# Designing a minibinder for a Methanospirillum ABM domain-containing protein

The starting design is an 85-residue minibinder that lays a four-stranded sheet against helices of its target, an ABM domain-containing protein from Methanospirillum. All structures and binding effects here are computed, and none has been measured.

Target sequence: MSMLVVIAECRILPDHWQEFEEEMEIITELVKSESGCLRYDTTTSIEEPGLFYIIEEWESKEHFNAHLKTPHMVNHKNVAATWAAKPVRLSLYEVLTIQHIEI

Starting binder: MKRARFVFIRMPDGSLKIISKRATEKNVRRAERIAREIEERGGLEDLSLEELEEIARKYLDEPFRITVRRSASGVLELKVELEDE

A model of the two together, with the target as the first chain:
């Protein structure tokens, strides 16, 4: 069973940056409570204002698919679509393992 | 510069979660007391805006504004924002 890394590339309209950031605080708590969620972090690009990357790690693709069907993700997606300058781009990486090392 | 704020949401497991960034220890304690009294009085779902404001006023010295809404994720959100004097 492969683990899944997901990177969501979100470009948000300037009028909605604060709303997006505040909403991501809420949705992150909900997502972190889901089965199989290993990581769910929202980051911002230093070089491109309004560009956010959401970095996700899931125990399996099945867990990620279930995540997409949760009421909170369905609701969030519908509202967040009105804030986005472009469709959100998801990159899915199926990996054998994830190894954390310190340097 | 953002003013201090507390956000309270109902989690799927039934717990009331407090979200606050860069919270001072004082602010964490105040938010916890507010959350406890909300739960004692029946929870976010059953209290009016007036009742929620009454609870918050017990623990906050500053002027504040409160809003209750459904967040984009569909959960009931109580936001308490503190205002400068």
């Amino acid at each position: 069973m492969s683990m899944l890394v997901v990177i969501a590339e979100c470009r948000i309209l300037p009028d909605h940056w604060q709303e997006f950031e505040e909403e991501m605080e809420i949705i992150t708590e909900l997502v972190k409570s889901e089965s199989g969620c290993l990581r769910y972090d929202t980051t911002t690009s230093i070089e491109e204002p309004g560009l956010f990357y959401i970095i996700e790690e899931w125990e399996s693709k099945e867990h990620f698919n279930a995540h997409l069907k949760t009421p909170h993700m369905v609701n969030h997606k519908n509202v967040a679509a009105t804030w986005a300058a472009k469709p959100v781009r998801l990159s899915l990486y199926e990996v054998l393992t994830i190894q954390h090392i310190e340097i | 510069m953002k003013r201090a704020r507390f956000v309270f949401i109902r989690m799927p497991d039934g717990s009331l979660k407090i979200i606050s960034k860069r919270a001072t220890e004082k602010n964490v304690r105040r938010a916890e007391r507010i959350a406890r009294e909300i739960e004692e009085r029946g929870g976010l779902e059953d209290l009016s805006l007036e009742e929620l404001e009454e609870i918050a006023r017990k623990y906050l010295d500053e002027p504040f504004r409160i809003t209750v809404r459904r967040s984009a994720s569909g959960v009931l959100e109580l936001k308490v924002e503190l205002e400068d004097e």

The binder's Val7, Ile9, Met11, Pro12, Ile19, Val75 and Glu77 cover the target's Ile26 and Leu30. Around them, binder Arg5, Lys17, Lys21, Arg69 and Lys79 form salt bridges with target Glu22, Glu23, Glu25 and Glu29. A binder loop carrying Ala72 and Ser73 reaches toward target Glu23, Asn75 and His76. Each variant makes one replacement in the best design so far.

## 1. Met11→Gln

True or false: Met11→Gln changes predicted binding very little.

Result: False; predicted binding deteriorates sharply. Met11, on the first strand, rests against target Glu29 and Leu30, whereas the glutamine variant has no reliable placement on the target. A polar amide probably makes a poor cover for leucine. Met11 stays.

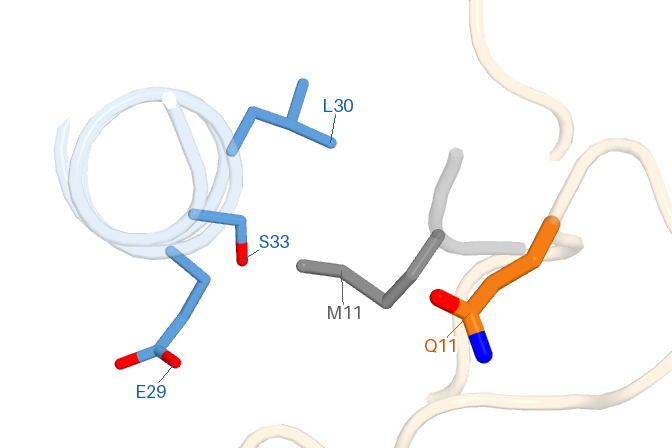
Met11→Gln near target Glu29, Leu30 and Ser33, with the old side chain gray, the new one orange and target residues blue. In every panel, a dashed line is a polar contact in that particular model; a bond that most other predictions lack is treated as absent in the text.

## 2. Ser73→Ala

Is Ser73→Ala likely to hurt the interaction?

Result: No, it is predicted to help. In the loop, serine hydrogen-bonds to target Glu23 and Asn75 and touches His72. Alanine keeps the backbone bond to Asn75 and meets Ile27 instead, suggesting that a small nonpolar group suits this spot better than a hydroxyl. Ala73 is carried forward.

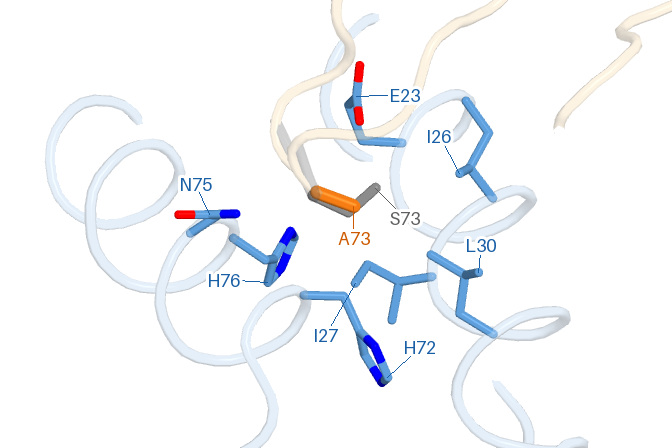
Ser73→Ala among target Glu23, Ile27, His72 and Asn75.

## 3. Ala73→Met

Would Ala73→Met make a stronger or a weaker candidate?

Result: Much weaker, the prediction says. Alanine fits against target Ile27 while its backbone bonds to Asn75, but methionine leaves the binding arrangement uncertain. Although also nonpolar, it is probably too long for the space. Ala73 stays.

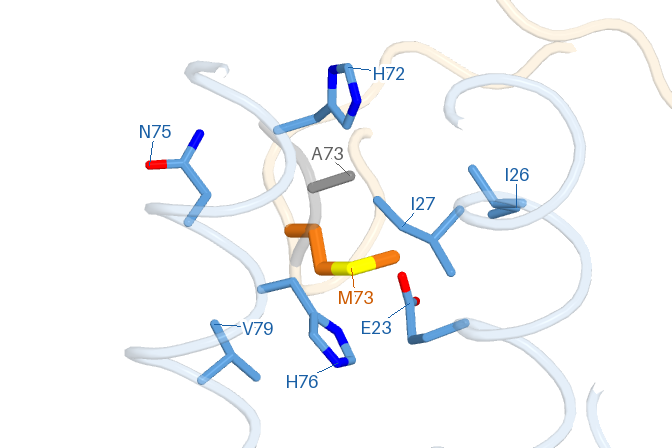
Ala73→Met near target Ile27, His72, Asn75 and His76.

## 4. Lys17→Phe

True or false: Lys17→Phe has little effect on predicted binding.

Result: False; it is predicted to be far worse. Lys17, on the second strand, lies along target Glu29 and forms a salt bridge with it. With phenylalanine, no dependable complex emerges, perhaps because a rigid ring is awkward beside that acid. Lys17 stays.

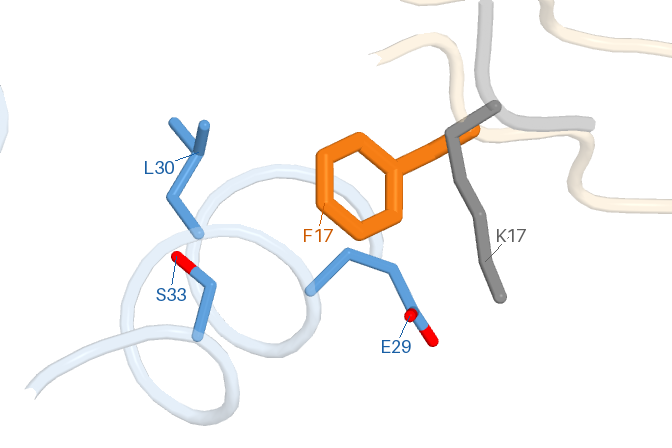
Lys17→Phe, laid onto the earlier design's pose, beside target Glu29, Leu30 and Ser33.

## 5. Lys17→Met

Should we expect Lys17→Met to harm the interaction?

Result: No, predicted binding stays about the same. Methionine gives up the salt bridge and only grazes target Glu29. The charge therefore seems dispensable, pointing to bulk or rigidity as phenylalanine's problem. With nothing gained, Lys17 stays.

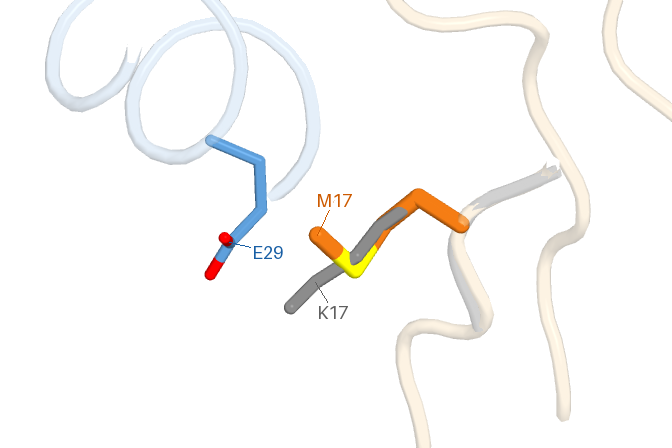
Lys17→Met beside target Glu29.

## 6. Ala72→Arg

Is the Ala72→Arg variant a stronger or a weaker candidate?

Result: Far weaker, as modelled. Ala72 nestles against target Glu23 and Val79, and its backbone hydrogen-bonds to Glu23 and to the backbone of His76. Arginine reaches Trp83 and forms a salt bridge with Glu19, but both hydrogen bonds vanish, as does binder Arg69's bridge to Glu23. The long side chain apparently unseats the loop, so Ala72 stays.

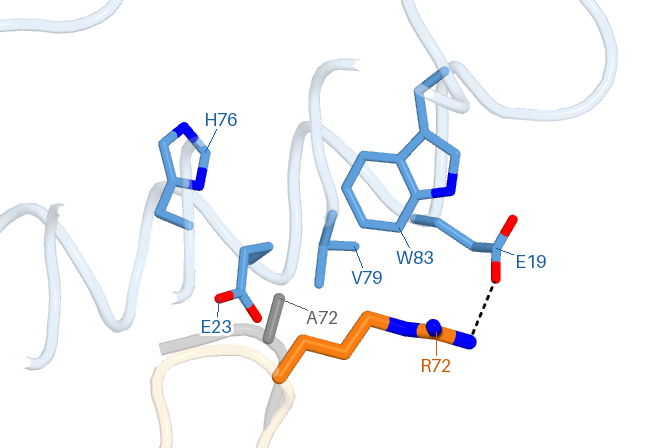
Ala72→Arg among target Glu19, Glu23, His76, Val79 and Trp83.

## 7. Ile19→His

True or false: Ile19→His leaves predicted binding nearly unchanged.

Result: False; predicted binding declines. Ile19, on the second strand, spans target Glu25, Ile26 and Glu29, while histidine reaches only Glu25. Neighboring contacts shift too, with binder Val7 leaving Ile26 and Ser71 meeting it. A polar ring seems to fill this space less well, and Ile19 stays.

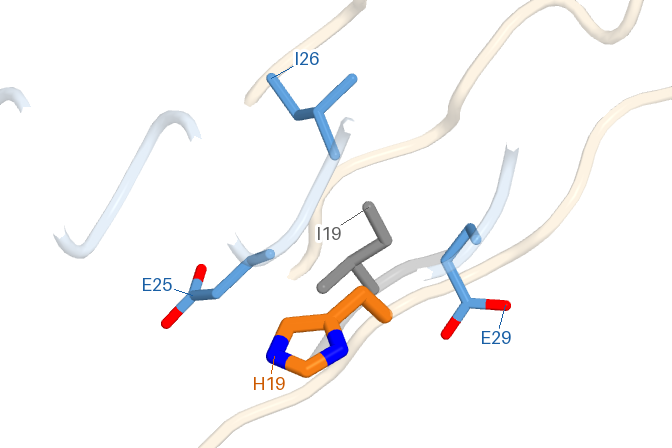
Ile19→His near target Glu25, Ile26 and Glu29.

## 8. Ala72→Leu

Is Ala72→Leu likely to hurt binding?

Result: Yes, the prediction is worse. Leucine keeps the contacts with target Glu23 and Val79 and adds Trp83, but loses the backbone bond to His76. Extra hydrophobic contact apparently cannot make up for a less closely seated loop. Ala72 stays.

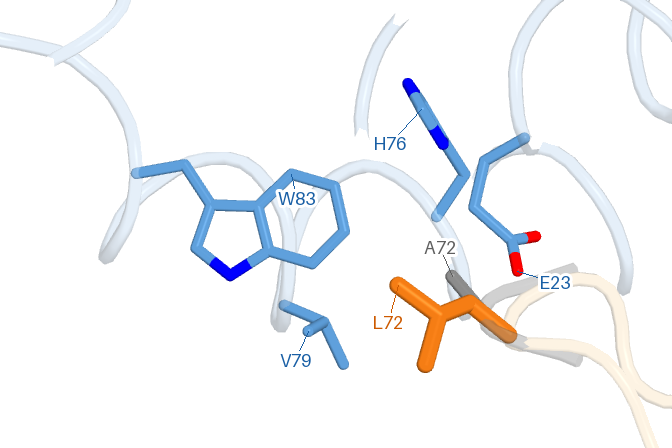
Ala72→Leu among target Glu23, His76, Val79 and Trp83.

## 9. Ala73→Glu

Would Ala73→Glu strengthen or weaken the candidate?

Result: It is predicted to weaken it greatly. Where alanine sits against target Ile27, glutamate brings both bulk and a negative charge near an acidic helix, and the binder finds no convincing position. As with methionine, size may be enough to explain this. Ala73 stays.

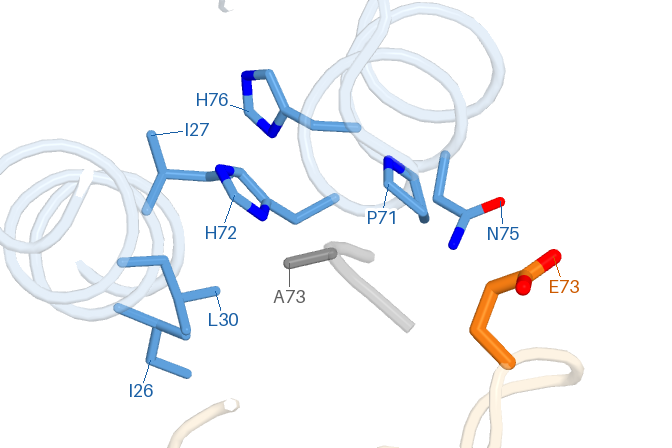
Ala73→Glu, laid onto the earlier design's pose, near target Ile27, His72, Asn75 and His76.

## 10. Asp46→Ala

True or false: Asp46→Ala makes little difference to predicted binding.

Result: False; predicted binding improves. Neither residue at this loop position makes lasting contact with the target, so the contacts do not explain the gain. Removing a negative charge might help against an acidic partner, but that is conjecture. Ala46 is carried forward.

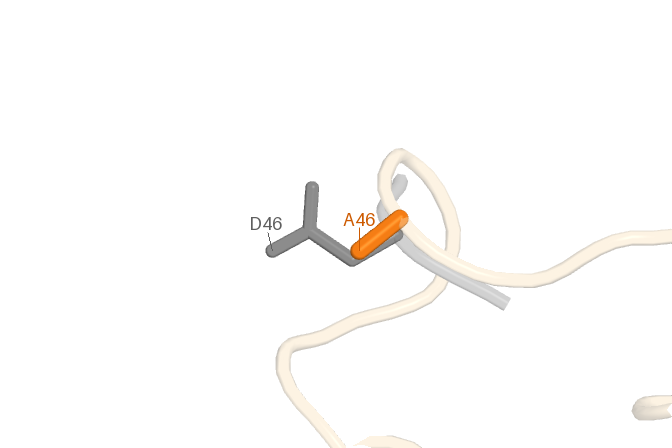
Asp46→Ala, with no target residue close enough to be drawn.

## 11. Lys21→Arg

Might Lys21→Arg damage the interaction?

Result: No, it is expected to stay about the same. Both residues form a salt bridge from the second strand to target Glu25. Arginine also leans against that glutamate, while binder Ala73 loses touch with Ile27. Either positive side chain seems adequate, and Lys21 stays.

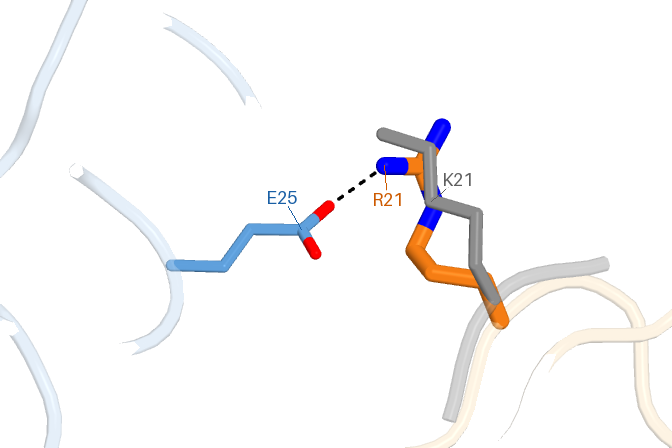
Lys21→Arg beside target Glu25.

## 12. Glu77→Val

Would Glu77→Val give a stronger or a weaker candidate?

Result: Neither; the predictions are about equal. Glu77, on the fourth strand, touches target Ile26 but lies near the like-charged Glu23. Valine removes that pairing and keeps the Ile26 contact. Binder Ser71 also reaches Ile26, but Val7 and Ile19 leave it, so gains and losses may cancel. Glu77 stays.

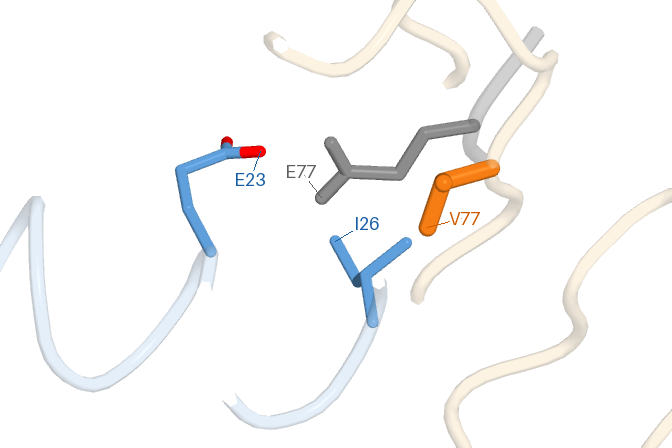
Glu77→Val near target Glu23 and Ile26.

## 13. Val7→Ile

True or false: Val7→Ile hardly alters predicted binding.

Result: False; predicted binding improves. On the first strand, valine touches target Ile26, and isoleucine extends to Glu22 as well, plausibly filling spare room. Binder Arg5 gains a salt bridge to Glu22, although binder Glu77 now lies near that acid too. Ile7 is carried forward.

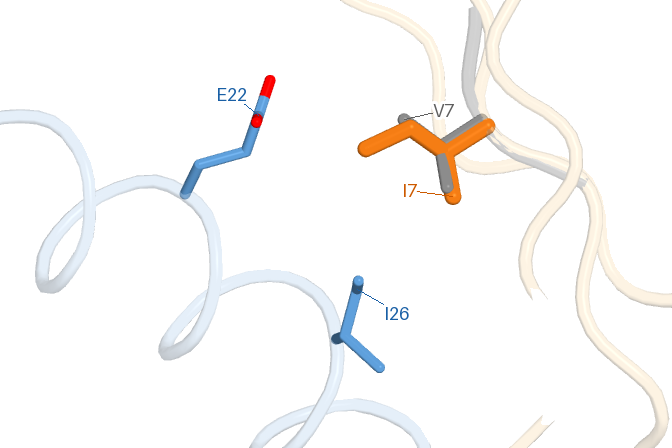
Val7→Ile against target Glu22 and Ile26.

## 14. Lys21→Arg

With Ile7 in place, is Lys21→Arg likely to hurt?

Result: No, predicted binding is again about the same. Arginine preserves the salt bridge to target Glu25 and lies against its side chain, with no evident benefit from the added contact. Lys21 stays.

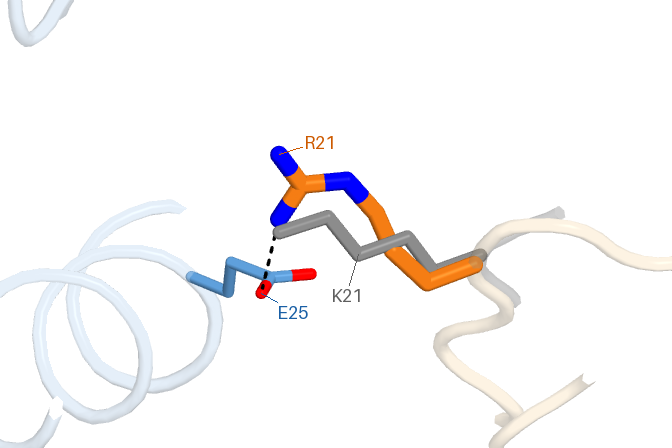
Lys21→Arg next to target Glu25.

## 15. Lys79→Met

Does Lys79→Met make the candidate stronger or weaker?

Result: Much weaker, by prediction. Lys79, on the fourth strand, forms a salt bridge with target Glu22. Methionine makes no sustained contact, and binder Arg5 and Ile7 lose Glu22 too. Unlike at position 17, a similar shape without the charge seems insufficient. Lys79 stays.

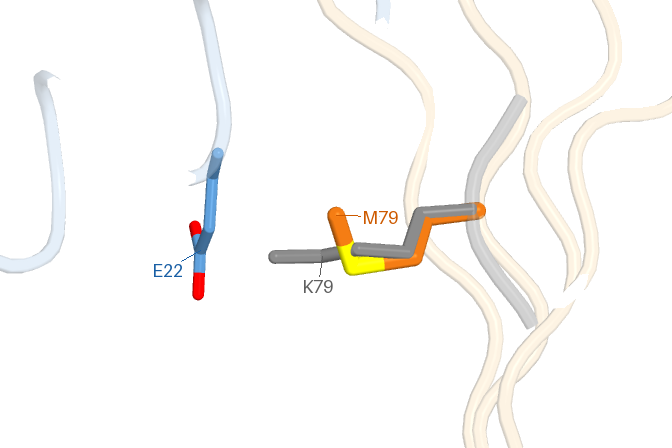
Lys79→Met near target Glu22.

## 16. Ala72→Val

True or false: Ala72→Val has little effect on predicted binding.

Result: False; predicted binding deteriorates. Like leucine and arginine, valine reaches target Trp83 but forfeits the backbone bond to His76. Even this modest enlargement appears to be more than the loop comfortably accommodates. Ala72 stays.

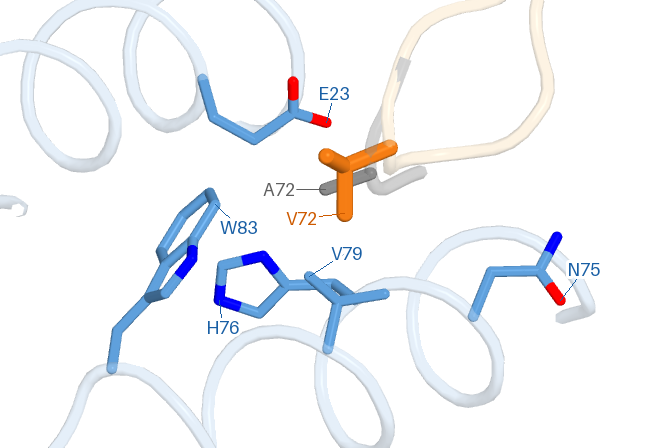
Ala72→Val among target Glu23, His76, Val79 and Trp83.

## 17. Lys79→Asn

Is Lys79→Asn likely to harm the interaction?

Result: Yes, the predicted harm is large. Short, neutral asparagine loses the bridge to target Glu22. Binder Ile7 also leaves Glu22 and Ile26, and Arg5 loses Glu25. Together with methionine, this suggests that lysine's charge helps hold the surrounding sheet against the helix. Lys79 stays.

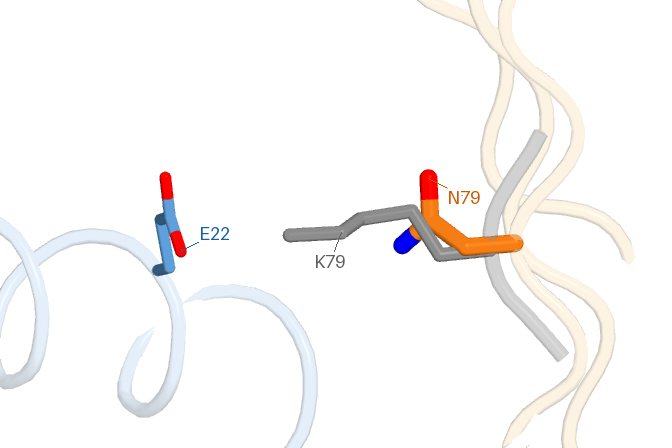
Lys79→Asn near target Glu22.

## 18. Gly74→Ser

Would the Gly74→Ser variant be a stronger or a weaker candidate?

Result: Far weaker, as computed. Gly74, at the start of the fourth strand, only brushes target Asn75. Serine makes fuller contact, but binder Ala73 loses its backbone bond to that asparagine. The turn may need glycine's small size or backbone freedom, so Gly74 stays.

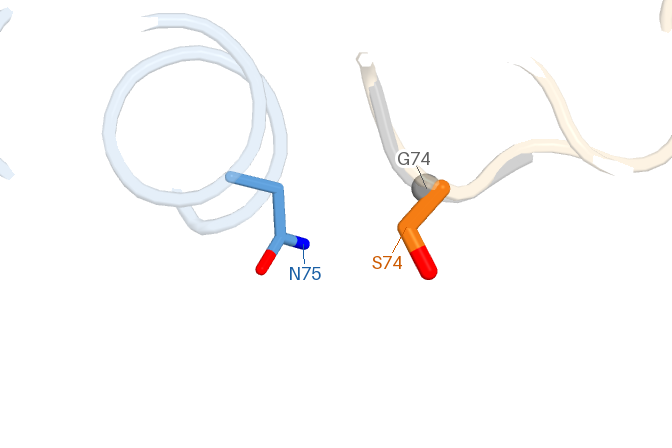
Gly74→Ser beside target Asn75.

## 19. Glu77→Val

True or false: with Ile7 in place, Glu77→Val changes predicted binding very little.

Result: False; predicted binding improves. Glu77 now lies near both Glu22 and Glu23 of the target. Valine removes these like-charge pairings and still touches Ile26, while binder Arg69 gains a bridge to Glu22 and Ser71 reaches Ile26. Only Ile7 distinguishes this from variant 12, so it plausibly makes the glutamate more costly or the valine a better fit. Val77 is carried forward.

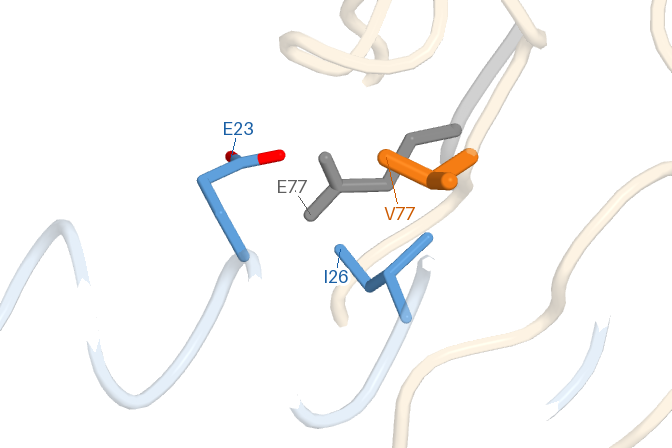
Glu77→Val beside target Glu23 and Ile26.

## The resulting design

The best design overall carries Val7→Ile/Asp46→Ala/Ser73→Ala/Glu77→Val. Its interface is modelled with confidence, and it is predicted to bind far better than the starting design.

Final binder: MKRARFIFIRMPDGSLKIISKRATEKNVRRAERIAREIEERGGLEALSLEELEEIARKYLDEPFRITVRRSAAGVLVLKVELEDE

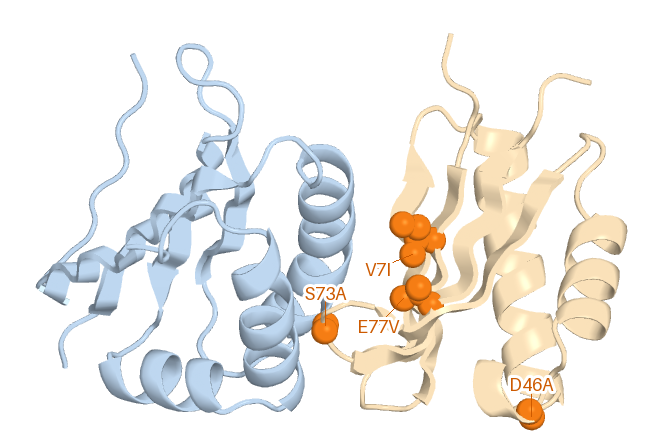
The whole final complex, with the target pale blue, the binder pale orange and side chains that differ from the start as orange spheres.

## What this target wants

The predictions favor a nonpolar center over the target's Ile26 and Leu30, built from binder Ile7, Ile9, Met11, Pro12, Val75 and Val77, with Ile19 alongside. They disfavor polar replacements at 11 and 19 and, once Ile7 is present, glutamate at 77.

Around that center they favor positive side chains facing the target's glutamates, especially binder Lys79 opposite Glu22. Binder Arg5 and Arg69 also form salt bridges, though neither is varied here. Position 21 accepts lysine or arginine, and position 17 tolerates methionine but not phenylalanine. Away from the interface, alanine is preferred to aspartate at 46, for unclear reasons.

At the binder's turn, the predictions favor the smallest residues: Ala72, Ala73 and Gly74, which preserve backbone hydrogen bonds to target Glu23, Asn75 and His76. Larger side chains are best avoided there, even when they add contacts.